# Fitting a minibinder to a DUF3806 domain-containing protein

The site on this DUF3806 domain-containing protein from Eubacteriales posed a problem of mixed chemistry: nonpolar patches lay among acidic and basic side chains. A binder had to cover the patches without cutting the charges off from water or a suitable partner.

Target sequence: MDRLERIFKEASLRAVIFSKKNLGINLDFTEESLGIVDEILEVFHRANEAEEVDDDRLLDLSMTFGGYLGEVISKNIGGDWEENDGKMIFLKVNEKKVLPLNIIYKRINIGERASVERWYNKFKEKL

Starting binder sequence: DADKVALDWLRGRTKDKNPNGKGYSIADKVDPSELEILRKQLKEGKEKDDEIEEELGDEDAIFEAFFKLFVIDN

Backbone model:
Amino acid sequence: MDRLERIFKEASLRAVIFSKKNLGINLDFTEESLGIVDEILEVFHRANEAEEVDDDRLLDLSMTFGGYLGEVISKNIGGDWEENDGKMIFLKVNEKKVLPLNIIYKRINIGERASVERWYNKFKEKL
Amino acid sequence: DADKVALDWLRGRTKDKNPNGKGYSIADKVDPSELEILRKQLKEGKEKDDEIEEELGDEDAIFEAFFKLFVIDN
Repeated sequence: MDRLERIFKEASLRAVIFSKKNLGINLDFTEESLGIVDEILEVFHRANEAEEVDDDRLLDLSMTFGGYLGEVISKNIGGDWEENDGKMIFLKVNEKKVLPLNIIYKRINIGERASVERWYNKFKEKL
Repeated sequence: DADKVALDWLRGRTKDKNPNGKGYSIADKVDPSELEILRKQLKEGKEKDDEIEEELGDEDAIFEAFFKLFVIDN
């Protein structure tokens, strides 16, 4: 297992452990769980709006739930984490480069307009 | 309280002794160069959010723009 795969698989497991221990939520890597992820991220969205937040904490959160989203994609569709020569880190799905961390980050910053579940359903539709 | 849990995460405060809780960051697992790639990747997206929302104004058009930014066909 390459290093990026290991890192984001660990991040995904952190999302599961955090959700269970702190929120009482069981994330099971199903496509349907992305609706639950939207609910979790809505809570973070509200918290982010309530006060200015450290960029490193947002990065940590984006890696955590972005890793989870990446694992859901990988398990249900396929894909591998890759780095493009020091310019971009992404999940490669067929001929497409997907940015799971950016999707989570956007959801937290702008809220419901950037639904993760809606994004996922559209991504599947266009495959 | 879910709101309090979220605020504690964003503030970097420890609430329990879970090794994956406060004080632990997955960012510590990546090289500094990779971390900088990710920071730049995310910051560029945020700067474009305000421009997209102002220009388009329509929620479906805004969603379509975001979708295109995060799925790249090459």

The 74-residue binder met the target through three helices, a loop and a short strand. Each mutant was compared with the reference, the best design up to that point. All structures and binding effects were computed rather than measured, and may be mistaken.

## 1. R39->L + F66->L

Binder R39, in helix 2, formed a salt bridge with target D56, and binder F66, in helix 3, lay against target K106 and I110. Predicted affinity hardly changed. L39 traded the bridge for contact with target L59, while L66 kept only K106, so small gains and losses may have balanced.

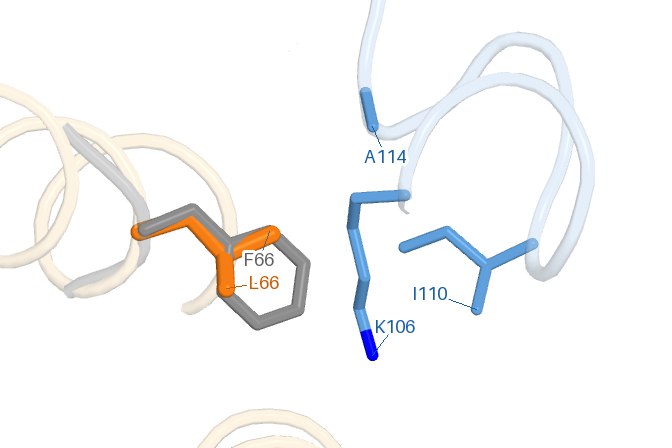
F66->L beside target K106, I110 and A114, with the old side chain gray, the new one orange and target residues blue. Throughout, dashed lines are the polar contacts of just the one model drawn; the description keeps to bonds found in a majority of the models.

## 2. I26->M + V30->L

In the binder's loop, I26 touched target E10, A11 and M63, and V30 touched target I7. The pair was predicted to improve binding, and this mutant became the reference. M26 additionally reached target I7 and R14, keeping its backbone hydrogen bond to target D60, while L30 added M63. The longer nonpolar side chains probably covered this patch more fully, though their contributions could not be separated.

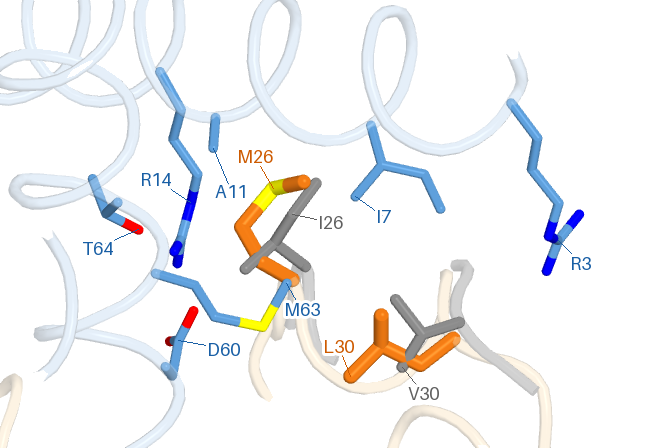
I26->M + V30->L among target I7, A11, R14, D60 and M63.

## 3. V5->I + Y24->A

Binder V5, in helix 1, rested on target F18 and L23, while binder Y24, in the loop, met target R14 through packing and a backbone hydrogen bond. The predicted effect was neutral. I5 added target N22, and A24 made only glancing contact. Either the tyrosine contributed little or the isoleucine offset its loss.

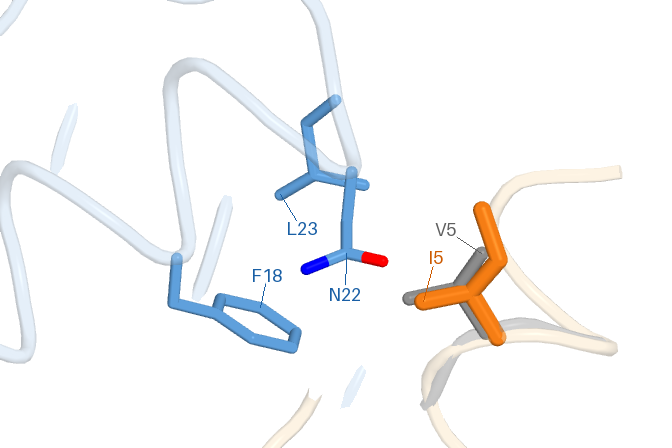
V5->I beside target F18, N22 and L23.

## 4. L42->V + E53->Q

In binder helix 2, L42 touched target L59, L101, N102 and Y105, and E53 paired with target K106. Binding was predicted to stay much the same. The shorter V42 retained only Y105, and Q53 exchanged its salt bridge for contact with target I110. The contacts did not clearly explain why the lost packing was tolerated.

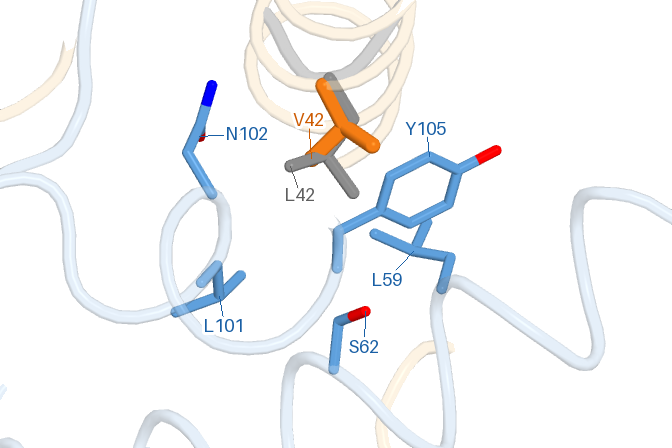
L42->V near target L59, L101, N102 and Y105.

## 5. D16->W + Q41->Y + K46->R

Binder D16, in the loop, grazed target K21 and N22. In binder helix 2, Q41 touched target M88 and hydrogen-bonded to target N102 and the I89 backbone, while K46 lay against target Y105. These replacements were predicted to impair binding.

W16 reached target R14, which binder W9 lost, and R46 gained bonds to target D55 and Y105. Y41 bonded to the backbone of target K87 in place of glutamine's partners. Losing that polar network was a plausible cause, but no replacement was isolated.

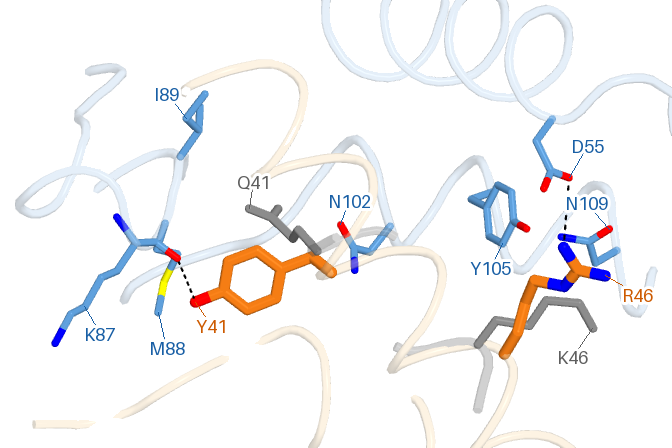
Q41->Y + K46->R among target D55, K87, I89, N102 and Y105.

## 6. W9->E + F67->N

Binder W9, in helix 1, sat among target R14, F18, F44, D60, L61 and T64. Binder F67, in helix 3, contacted target W119, K122, F123 and K126. Predicted affinity decreased. Both new polar side chains made scant contact, and binder A2 and V5 lost their packing too. Uncovered nonpolar surface at either site, or both, probably accounted for the decline.

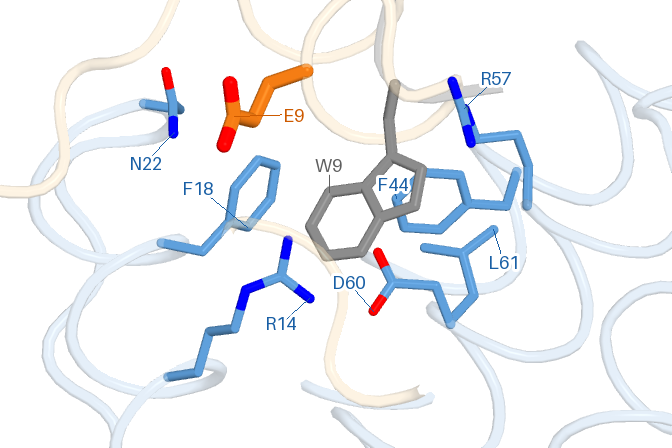
W9->E near target R14, F18, F44 and L61.

## 7. K46->G + E59->D

Binder K46 leaned on target Y105, and binder E59, in helix 3, formed a salt bridge with target R113. The predicted effect was strongly negative. The complex could not be modelled reliably, leaving the new contacts unknown. Glycine removes side-chain packing and tends to destabilize helices, while aspartate shortens an acid's reach, so either could have mattered.

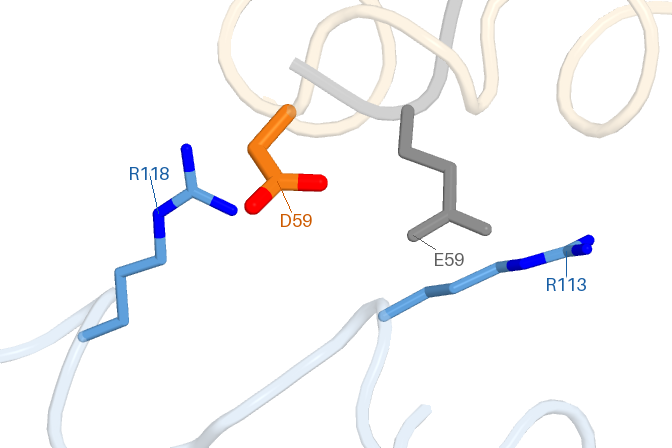
E59->D near target R113 and R118, with the mutant laid onto the earlier design's pose.

## 8. A27->L + R39->Q

Binder A27, in the loop, touched target L59, and binder R39 paired with target D56. Predicted binding remained level with the reference. L27 spread across target D56, L59 and D60, while Q39 held D56 through a hydrogen bond. Leucine's added neighbours were acidic and probably offered little hydrophobic reward.

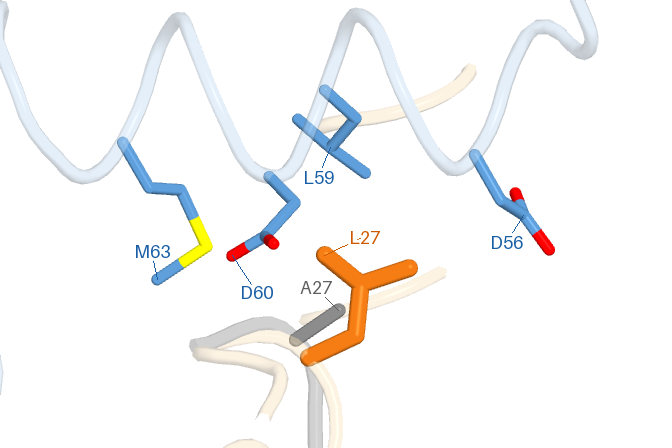
A27->L beside target D56, L59, D60 and M63.

## 9. D3->L + W9->F + F63->D

In binder helix 1, D3 paired with target R46 and W9 covered the patch around target F18 and F44. Binder F63, in helix 3, touched target R118, W119 and K122. Little change in affinity was predicted.

L3 lay against target R46 and A47, F9 kept the core of tryptophan's patch, and D63 formed a salt bridge with R118. The opposite exchanges of charge and packing may have cancelled out.

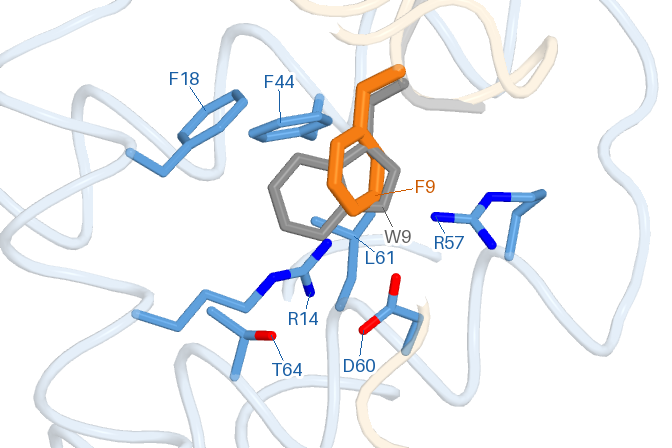
W9->F among target F18, F44, R57 and L61.

## 10. W9->F + E53->L + F70->D

Binder W9 covered the target F18 and F44 patch, and binder E53 paired with target K106. Binder F70, in helix 3, touched target N102, I103 and K106. Predicted affinity increased greatly, and all three replacements were carried into the new reference.

L53 settled against target I110, while D70 took over the K106 salt bridge and kept the backbone hydrogen bond to target L99. F9 retained most of tryptophan's contacts. A likely advantage was that both the nonpolar I110 and the charged K106 now had matching partners, although the credit belonged to the combination.

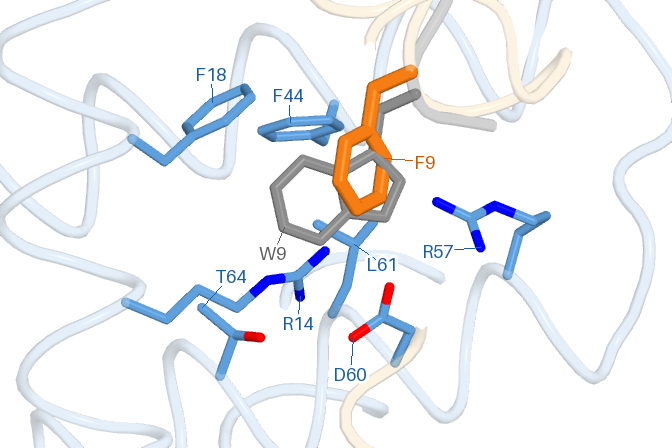
W9->F among target F18, F44, R57, D60 and L61.

## 11. E34->Q + L38->F

In binder helix 2, E34 paired with target R3 but lay near the like charge of target E83, and L38 touched target I89 and L101. The predicted effect was negligible. Q34 hydrogen-bonded to both R3 and E83, and F38 added target F8. Relief from repulsion may have been offset by giving up glutamate's salt bridge.

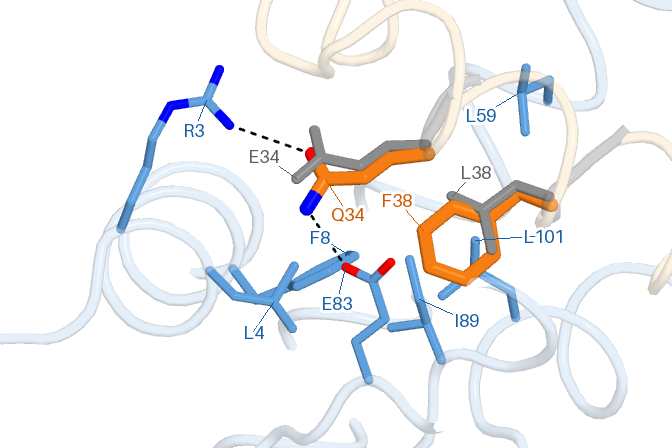
E34->Q + L38->F among target R3, F8, E83, I89 and L101.

## 12. L7->K + L38->K + K46->Y

Binder L7, in helix 1, touched target A47, binder L38 met target I89 and L101, and binder K46 met target Y105 and N109. The mutant was predicted to impair binding severely. K7 kept A47 and Y46 added target I110, but K38 lost L101, and nearby binder E34 and I37 shed contacts. A charge in the nonpolar surroundings of position 38 was probably costly, though the other replacements could have contributed.

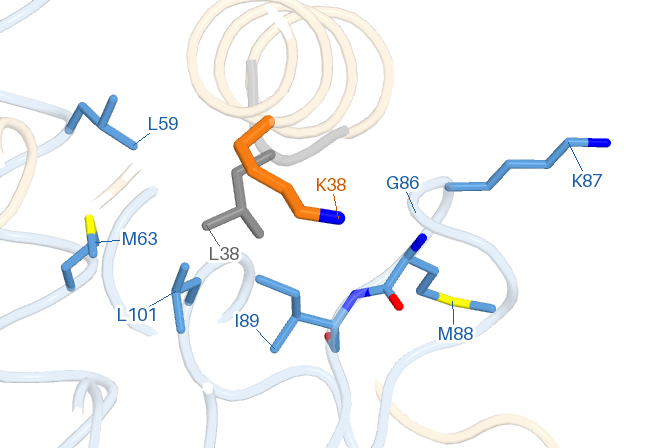
L38->K near target L59, M63, I89 and L101.

## 13. F9->E + D49->E

Binder F9 contacted target F18, F44, R57, D60 and L61, and binder D49, in helix 2, paired with target K106. Predicted affinity held roughly steady. E49 preserved the bridge, whereas E9 only brushed the target.

Binder L10 gained target L61, but the contacts did not fully explain this tolerance. The result suggested that F67->N had been the costlier replacement in mutant 6, although the references differed.

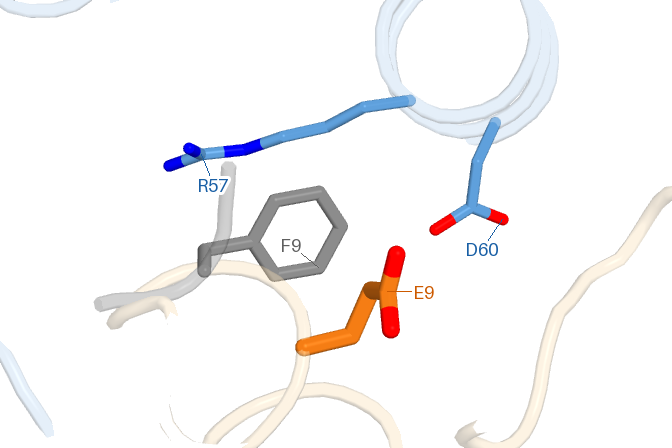
F9->E near target R57 and D60, with the old binder laid onto the new pose.

## 14. F9->Y + Q41->W + K46->F

Binder F9 occupied the target F18 and F44 patch, binder Q41 bonded to target I89 and N102, and binder K46 touched target Y105 and N109. Predicted affinity decreased sharply.

Y9 gained a hydrogen bond to target D60, and F46 added target I110. W41 still bonded to N102 but lost the I89 backbone. Contacts shifted along binder helix 2, suggesting that the bulky rings at 41 and 46 disturbed its seating.

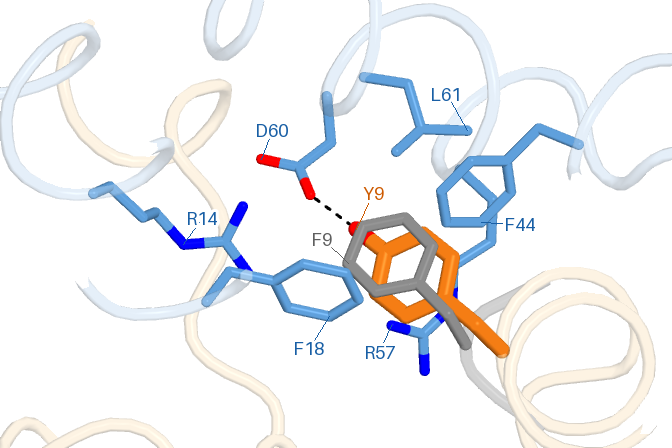
F9->Y among target F18, F44, R57 and D60.

## 15. F9->Y + I37->S

Binder F9 lay on the same patch, and binder I37, in helix 2, touched target E83, G86, M88 and I89. No appreciable effect on binding was predicted. Y9 hydrogen-bonded to target R14, R57 and D60, and S37 to the backbone of target G86 and K87, perhaps making up for lost packing. Tolerance of tyrosine here pointed to the helix 2 replacements as the trouble in mutant 14.

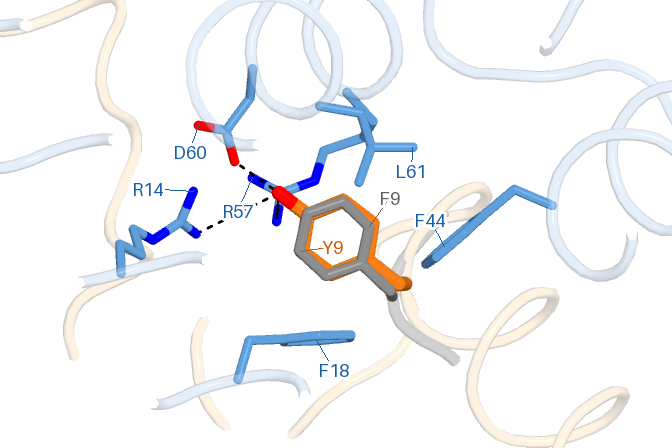
F9->Y beside target R14, F18, F44, R57 and D60.

## 16. K29->R + Q41->W + L42->V

Binder K29, in the loop, paired with target E10 and contacted target R3 and I7. Binder Q41 bonded to target I89 and N102, and binder L42 touched target L101, N102 and Y105. The predicted effect was large and negative.

R29 kept lysine's contacts, V42 retained only Y105, and W41 lay against target L99, L101 and N102 without glutamine's hydrogen bonds. Because valine had been tolerated in mutant 4, tryptophan was the likeliest cause.

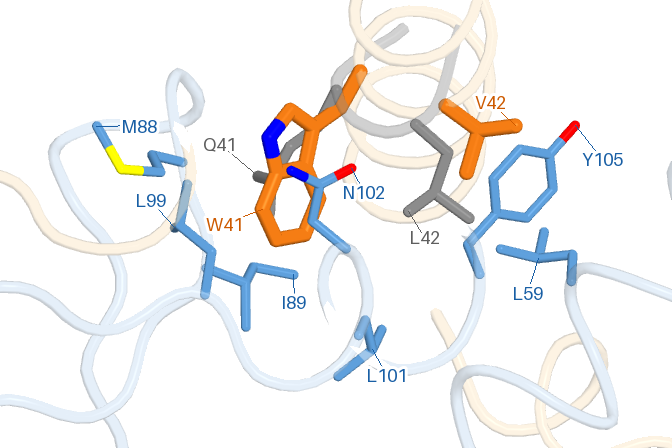
Q41->W + L42->V among target I89, L99, L101, N102 and Y105.

## 17. D49->E + E59->D

Binder D49 and E59 formed salt bridges with target K106 and R113, respectively. Predicted binding was essentially unchanged. Both bridges survived, suggesting that these positions accepted an acid of either length. By inference, K46->G had probably been the damaging replacement in mutant 7.

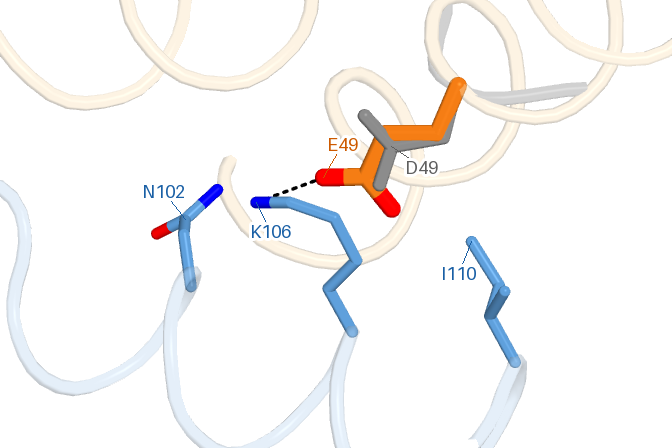
D49->E near target N102, K106 and I110.

## The final design and what the target favored

Mutant 10 was the best overall, with predicted binding far stronger than that of the start. It carried W9->F + I26->M + V30->L + E53->L + F70->D.

Final binder sequence: DADKVALDFLRGRTKDKNPNGKGYSMADKLDPSELEILRKQLKEGKEKDDEILEELGDEDAIFEAFFKLDVIDN

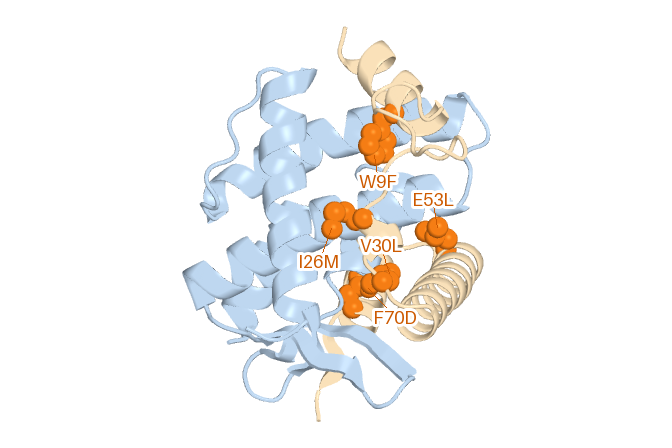
The final complex, with the target pale blue, the binder pale orange and side chains that differ from the start as orange spheres.

The predictions favored longer nonpolar side chains at binder positions 26 and 30, over target I7, A11 and M63. They also favored leucine at binder 53 against target I110 and aspartate at binder 70 beside target K106, in combination with phenylalanine at binder 9. Position 9 itself appeared permissive, whereas the ring of binder F67, against target W119 and F123, seemed worth keeping.

Binder helix 2 appeared to carry the most demanding part of the interface. The predictions favored a nonpolar residue at 38, glutamine at 41 bonding to target I89 and N102, and lysine at 46 against target Y105. They argued against a charge at 38, aromatic rings at 41, and glycine or bulkier residues at 46. Since every mutant combined replacements, these single-position preferences remained inferences.